# Tuning a helical minibinder against an anti-anti-sigma factor

The target is an anti-anti-sigma factor from Bacillaceae: MSIKMSDEQIGVNHTTVFVEGELDIFTIETLIEKIDRLSVTRCNVNLDGVTFIDSSGIGLLIRKVMDWKEEGRILTISDMQPVVYEVMEEMGAFIILEEVYSQ

The starting design is a 90-residue minibinder: SEEERERLEEEKKELDEELDELFEEIKEKKREYLEKVREVEENGDPDDEETKEELRELKEDLLKEEKKIQEKIFKIFLEILKIMRELENL

The two are predicted to dock like this:
Amino acid sequence: MSIKMSDEQIGVNHTTVFVEGELDIFTIETLIEKIDRLSVTRCNVNLDGVTFIDSSGIGLLIRKVMDWKEEGRILTISDMQPVVYEVMEEMGAFIILEEVYSQ
Amino acid sequence: SEEERERLEEEKKELDEELDELFEEIKEKKREYLEKVREVEENGDPDDEETKEELRELKEDLLKEEKKIQEKIFKIFLEILKIMRELENL
Repeated sequence: MSIKMSDEQIGVNHTTVFVEGELDIFTIETLIEKIDRLSVTRCNVNLDGVTFIDSSGIGLLIRKVMDWKEEGRILTISDMQPVVYEVMEEMGAFIILEEVYSQ
Repeated sequence: SEEERERLEEEKKELDEELDELFEEIKEKKREYLEKVREVEENGDPDDEETKEELRELKEDLLKEEKKIQEKIFKIFLEILKIMRELENL
């Protein structure tokens, strides 16, 4: 139960973190720790390599999105595979994310 | 009004604290799960099907409990965002 991560700096204050594997209760903290070590003001989490996500993966990731918003930083999520997108939609994640970004 | 801002900020603080408690509850449930797994593995044969089934049931119980807590968390996310919108409009 592990994930693989890499990051690509897009600009001085903008990074994309690529995640591969399954994001669940056992792995999500590894991603959160990576994000917490970033000093950039904008980060995108690219989920193209993520094949499974559960409620813990979604919940902690969204908490971090909200934390960054309150710090004046932007954390985004992109490139979800259909199975991951469906779980996130079923749990109402996009309603929350849309509200965060519209504020 | 200043009074309305203070009320909304206090309400948000209480919700933030409730979120922290719920995420901590998930961490505690995970810790309890790992302790039960360790005990089963110390007392059982890893190749025995009864042992494997016991480990599977422990994981399923953890995930079921975690999902219930996350549903509460998602409701609180929406409440906090509503308050943040109201504060923005003051």

Two binder helices lie across a largely helical site. At one end, the target presents I25 and F26 near the polar D54, S55 and S56. Its middle is hydrophobic, lined by I58, I62, M66, M91 and I96, with charged R63, E70 and E99 around the rim. All structures and binding outcomes here are computed predictions, not measurements.

## 1. L19->A + L81->I

Q: What happens when the binder takes L19->A + L81->I?

A: Predicted binding is essentially unchanged, so the starting design remains the current lead. The small A19 only grazes target R63, where leucine rested. I81 keeps target M66, E99 and V100 but loses I96 and a backbone hydrogen bond to Q103. A new salt bridge from binder D16 to target R63 may compensate.

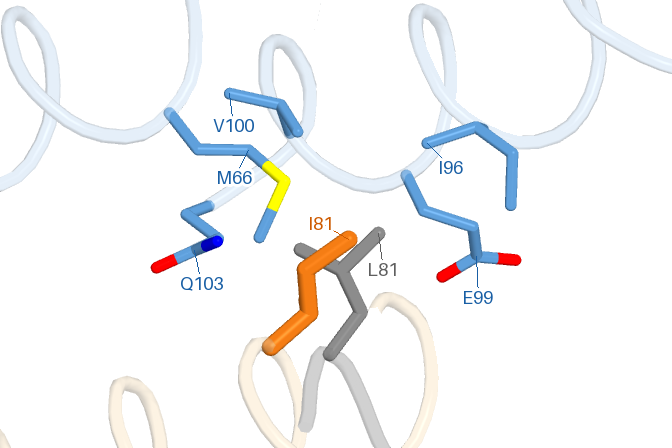
L81->I near target M66, I96, E99 and V100, with the old side chain gray, the new one orange and target residues blue. Throughout, dashed lines are the polar contacts of just the one model drawn; the text goes by what most predictions agree on, which may be fewer bonds.

## 2. E66->Q + R85->Y

Q: What does removing two charges with E66->Q + R85->Y do?

A: The candidate is expected to bind about as well as the current lead, which stays. Q66 avoids a like charge beside target D54 but gives up hydrogen bonds to S55 and S56. Y85 still lies against target Q103, without arginine's salt bridge to E99. Reduced repulsion may offset the lost bonds.

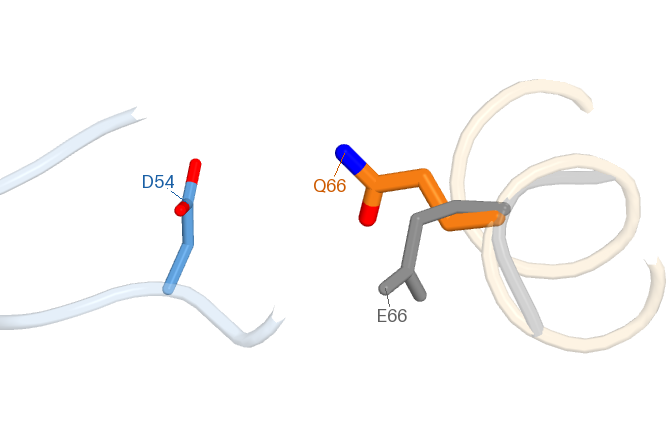
E66->Q beside target D54, with the old binder overlaid on the new pose.

## 3. K12->Y + I80->F + M84->W

Q: How do the aromatics of K12->Y + I80->F + M84->W fare?

A: Predicted binding is sharply reduced. Y12 replaces a salt bridge to target E70 with a hydrogen bond, W84 shifts from target E70 to M66, and F80 stays on that same methionine. Binder L81 loses target V100 and Q103, suggesting that the added bulk displaces this end of the helix.

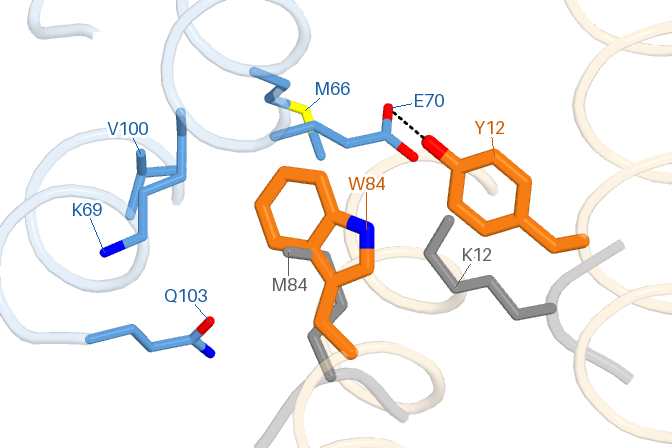
M84->W and K12->Y with target M66, K69 and E70.

## 4. L19->Q + R85->I

Q: What follows from L19->Q + R85->I?

A: This is expected to be a much weaker binder. Q19 scarcely reaches target R63. I85 touches target E99 but cannot reproduce arginine's salt bridge there or its hydrogen bond to S102. Binder L78 and L81 also lose contacts, so the end of the second helix may be loosening.

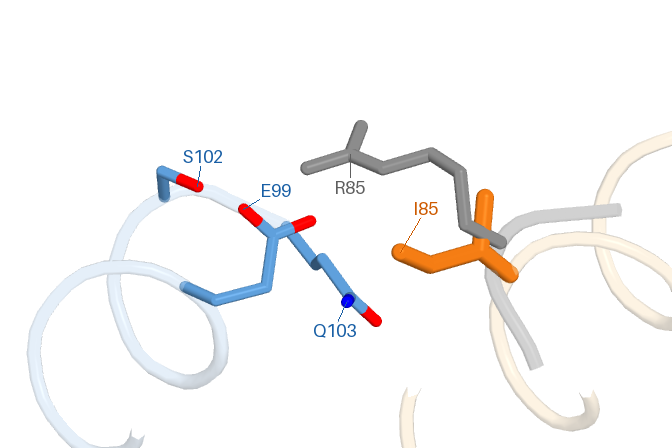
R85->I with target E99, S102 and Q103.

## 5. K12->D + F74->V

Q: How does the design respond to K12->D + F74->V?

A: Predicted binding holds roughly level, and the current lead stays. D12 puts a negative charge near target E70, where lysine made a salt bridge. V74 largely vacates the target's hydrophobic patch around I58, I62 and M91. Binder K27 gains a salt bridge to target E29, but the contacts do not readily explain such tolerance.

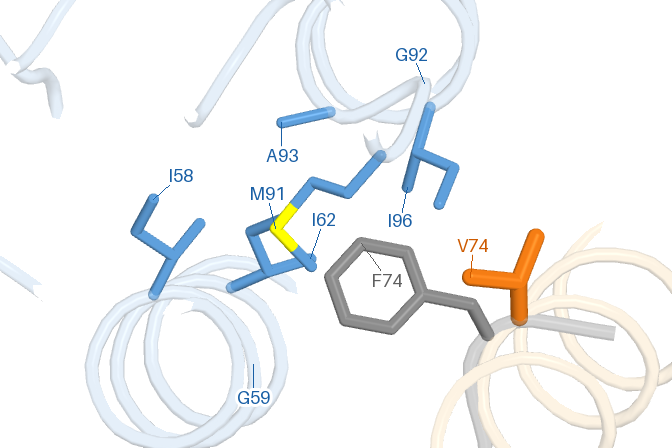
F74->V with target I58, I62, M91 and I96.

## 6. K12->I + L19->F

Q: Where does K12->I + L19->F take the design?

A: Predicted binding is reduced. I12 forfeits the salt bridge to target E70. F19 adds contact with target L60, but neighbouring binder F23 loses target G59 and R63, perhaps because the rings compete for space.

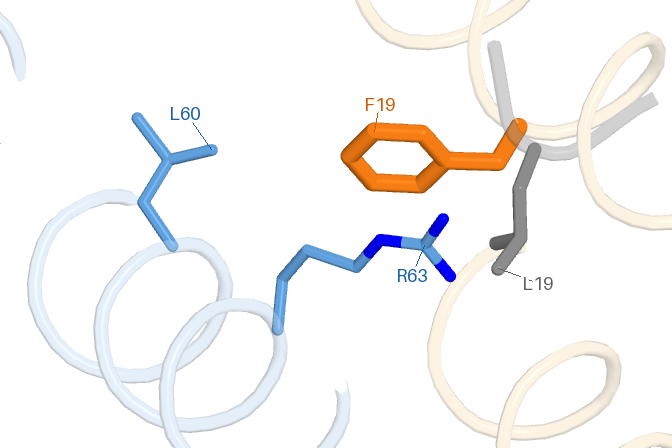
L19->F with target L60 and R63.

## 7. K12->Q + F23->Y

Q: What about K12->Q + F23->Y?

A: A weaker binder is expected. Q12 lets go of target E70, while Y23 keeps target R63 but leaves G59 and L60. Binder D20 also loses its salt bridge to target R63. The added hydroxyl may fit poorly here, though its effect is not isolated.

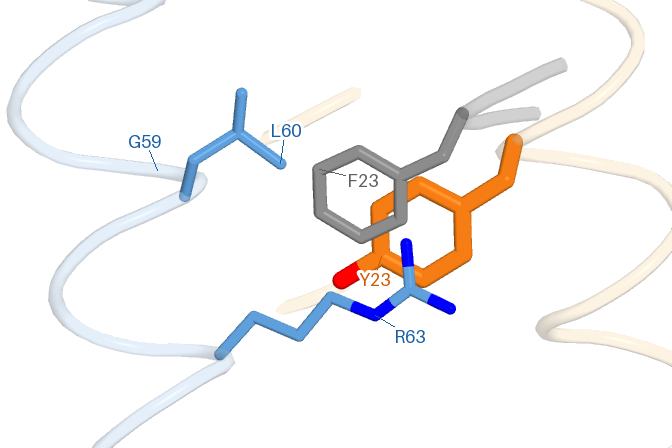
F23->Y with target G59, L60 and R63.

## 8. Y33->V + E66->R + F77->T

Q: What is the effect of Y33->V + E66->R + F77->T?

A: Predicted binding is greatly reduced. Binder R66 turns a like-charge pairing with target D54 into a salt bridge. However, V33 no longer reaches target F26, and T77 loses target I62 and R63. The missing aromatic packing plausibly outweighs the better charge match.

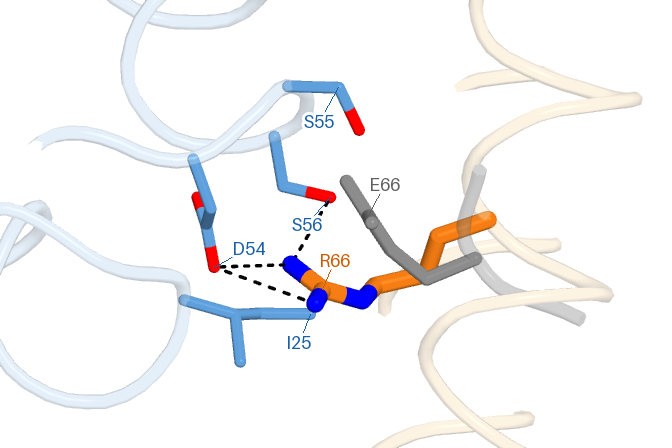
E66->R with target I25, D54, S55 and S56.

## 9. L63->Y + M84->R

Q: How does L63->Y + M84->R fare?

A: Predicted binding is improved, and this candidate becomes the current lead. Where leucine made only glancing contact, Y63 rests against target F52 and D54 and hydrogen bonds to D24. R84 gives up target K69 but forms a salt bridge with E70 and a hydrogen bond to the M66 backbone. Both side chains seem suited to the site's partly polar edges, and either could account for the gain.

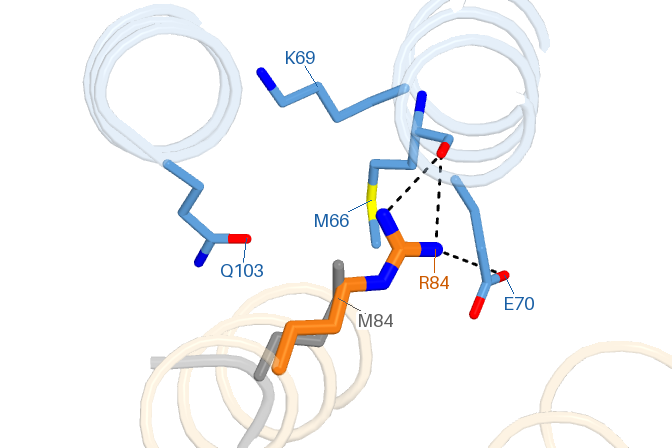
M84->R with target M66, K69 and E70.

## 10. D20->L + Y33->F + Y63->H

Q: What happens with D20->L + Y33->F + Y63->H?

A: The candidate is expected to be a weaker binder than the new lead. L20 drops the salt bridge to target R63, and the smaller H63 loses tyrosine's hold on target D24, F52 and D54. F33 preserves contact with target F26, making the other substitutions likelier causes.

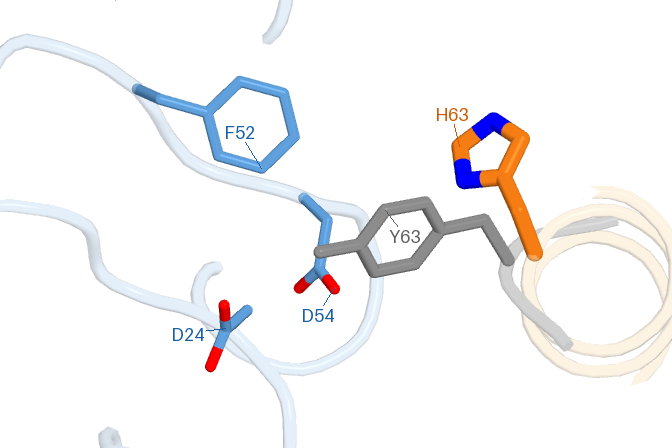
Y63->H with target D24, F52 and D54.

## 11. D20->Y + K27->I + E88->R

Q: What does D20->Y + K27->I + E88->R do?

A: Predicted binding is about the same, so none of these is kept. Y20 loses the salt bridge to target R63, I27 makes no lasting contact, and R88 settles against target Q103, which glutamate only brushed. The D20 bridge appears dispensable, at least in this combination.

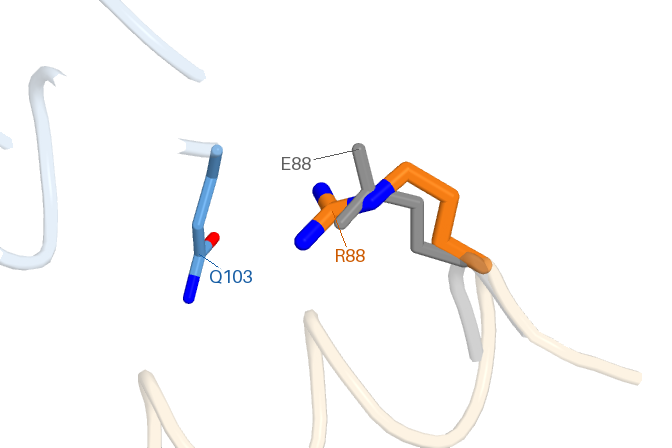
E88->R with target Q103.

## 12. L19->V + I26->V + Q70->I

Q: What follows from L19->V + I26->V + Q70->I?

A: This is expected to be a stronger binder, and it takes over as the current lead. I70 sacrifices a hydrogen bond to target S56 but extends its packing from S55 and S56 to G59 and M91. V26 keeps target I25, while V19 draws back from target R63. Wider hydrophobic coverage by I70 is a plausible explanation, although no candidate tests it alone.

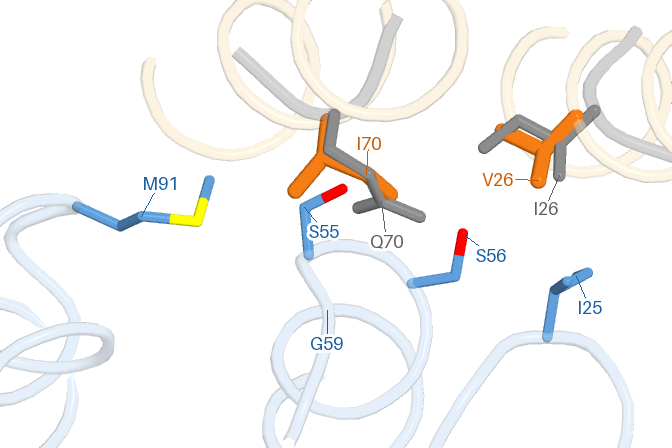
Q70->I and I26->V with target I25, S55, S56, G59 and M91.

## 13. Y33->F + D61->K + K67->E

Q: How does the design respond to Y33->F + D61->K + K67->E?

A: Little changes in predicted binding, and the current lead stands. F33 covers target F26 as tyrosine did, and binder position 61 remains out of contact. E67 loses a salt bridge to target E90 but keeps the backbone hydrogen bond to S55, which needs no positive charge.

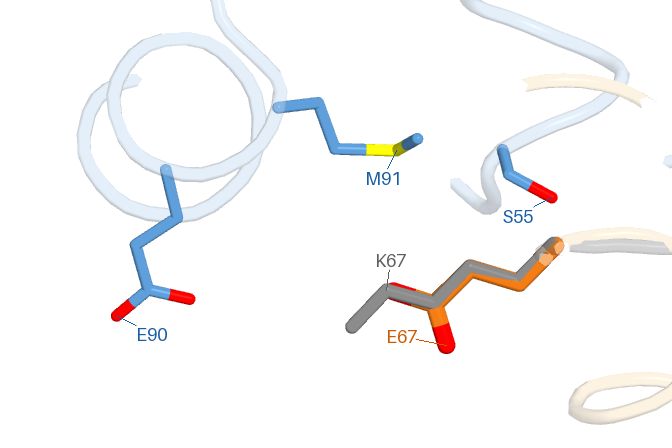
K67->E with target S55, E90 and M91.

## 14. K67->E + E71->R

Q: What if two charges trade places through K67->E + E71->R?

A: Predicted binding is effectively unchanged, and the swap is not adopted. E67 now sits near the like-charged target E90, but R71 takes over the salt bridge and leans on target M91. The effects may cancel, or this bridge may matter little, as the previous candidate suggests.

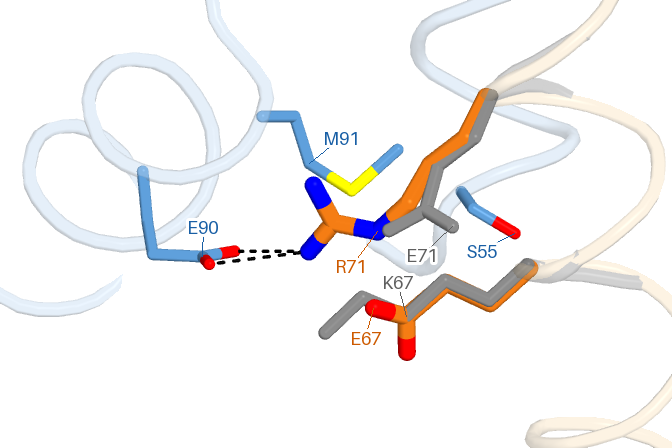
K67->E and E71->R with target S55, E90 and M91.

## 15. Y63->R + F74->S + R85->F

Q: Where does Y63->R + F74->S + R85->F take the design?

A: Predicted binding is reduced. The binder's new R63 loses target F52 and D54. S74 trades broad hydrophobic packing for a hydrogen bond to the target M91 backbone, and F85 abandons target E99 and S102. With losses all along the helix, no single substitution can be blamed.

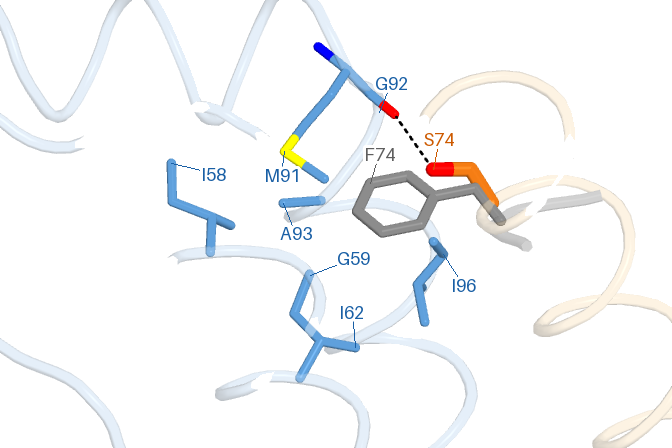
F74->S with target I58, I62, M91 and I96.

## 16. L34->M + Y63->Q + E66->P

Q: What is the effect of L34->M + Y63->Q + E66->P?

A: Expected binding is similar, leaving the current lead in place. M34 loses a faint contact with target F26. Q63 keeps target F52 and hydrogen bonds to D24, partly standing in for tyrosine. P66 removes both a hydrogen bond to target S56 and a like charge near D54, possibly an even trade despite proline's tendency to disrupt helices.

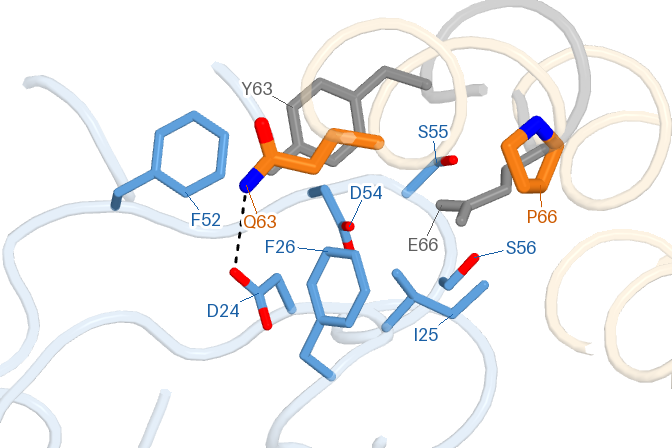
Y63->Q and E66->P with target D24, F52, D54 and S56.

## 17. V19->K + K27->N + L81->K

Q: What about V19->K + K27->N + L81->K?

A: The result is expected to be a weaker binder. K19 and N27 lose marginal contacts with target R63 and E29. K81 retains leucine's partners and adds a hydrogen bond to target Q103. However, binder I80 and R84 lose interactions with target M66, and binder D16 loses its bridge to target R63. The lysines may be unsettling their neighbours.

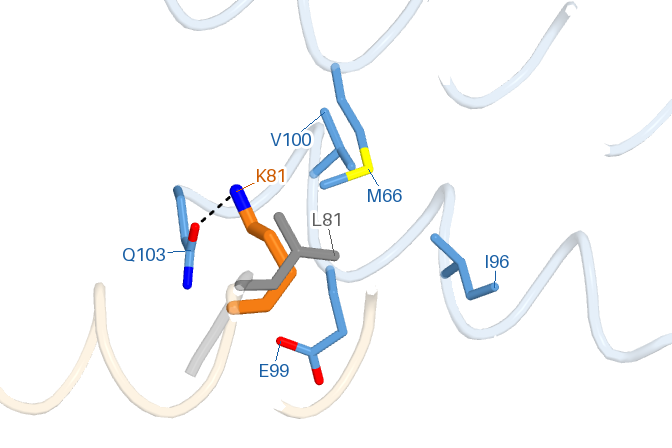
L81->K with target M66, E99, V100 and Q103.

## 18. Y33->F + F74->M

Q: How does Y33->F + F74->M fare?

A: Predicted binding is about unchanged, and neither is carried forward. F33 again holds target F26. M74 keeps target M91, A93 and I96 while losing I58, G59 and I62, so a flexible hydrophobic side chain apparently covers enough of the patch.

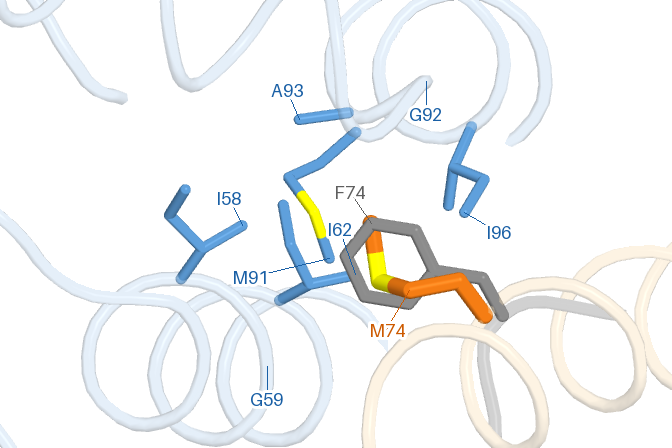
F74->M with target I58, I62, M91, A93 and I96.

## 19. F23->W + F77->Y

Q: What happens with F23->W + F77->Y?

A: The candidate roughly matches the current lead in predicted binding and does not replace it. W23 keeps target L60 but moves from G59 and R63 to S56. Y77 preserves phenylalanine's packing and hydrogen bonds to the target G59 backbone, while binder D20 loses its bridge to target R63. These shifts appear to balance.

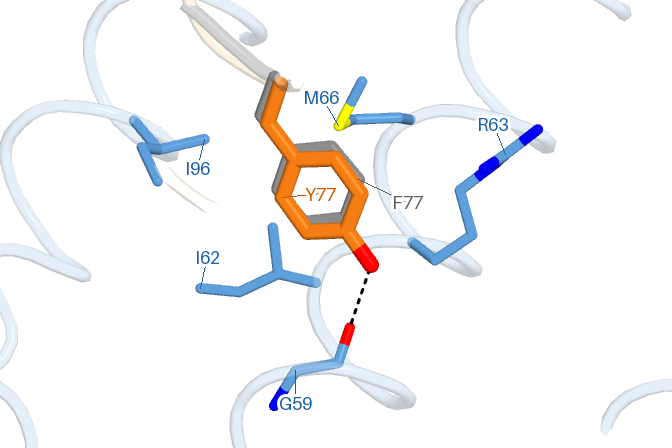
F77->Y with target G59, I62, R63, M66 and I96.

## What this target wants from a binder

The best design overall is candidate 12: SEEERERLEEEKKELDEEVDELFEEVKEKKREYLEKVREVEENGDPDDEETKEELRELKEDLYKEEKKIIEKIFKIFLEILKIRRELENL

It carries L19->V + I26->V + L63->Y + Q70->I + M84->R. Its interface is modelled with confidence, and it is expected to be a stronger binder than the starting design.

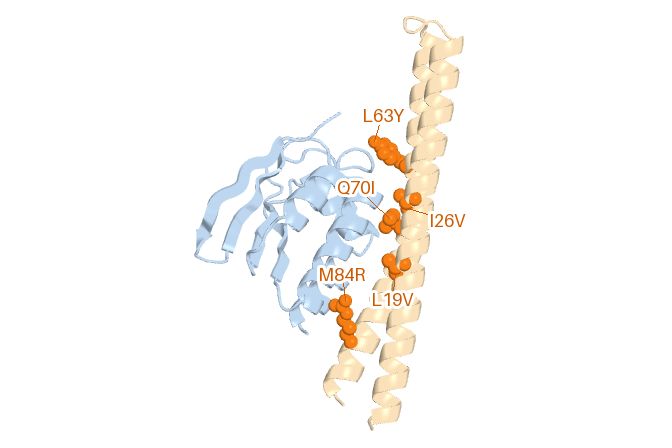
The final complex, with the target pale blue, the binder pale orange and side chains that differ from the start as orange spheres.

The predictions favor a hydrophobic centre, with binder F23, I70, F74, F77 and L81 covering the target from G59 to M66 and from M91 to V100. Position 77 accepts phenylalanine or tyrosine, and 74 tolerates methionine or valine. At binder position 33, either phenylalanine or tyrosine serves against target F26.

At the edges, they favor side chains that can both pack and form polar bonds: tyrosine at binder position 63 beside target F52 and D54, and arginines at 84 and 85 facing target E70 and E99. The salt bridges from binder D20 and K67 look more negotiable.

Warnings come from combined substitutions, so they are tentative. The predictions disfavor loading binder positions 12, 80 and 84 with aromatics, shrinking the rings at 33 and 77 together, and placing lysines at 19 and 81. They also disfavor combinations that detach position 63 from the target, or that strip position 85 of its polar bonds while loosening the hydrophobic packing along the same helix.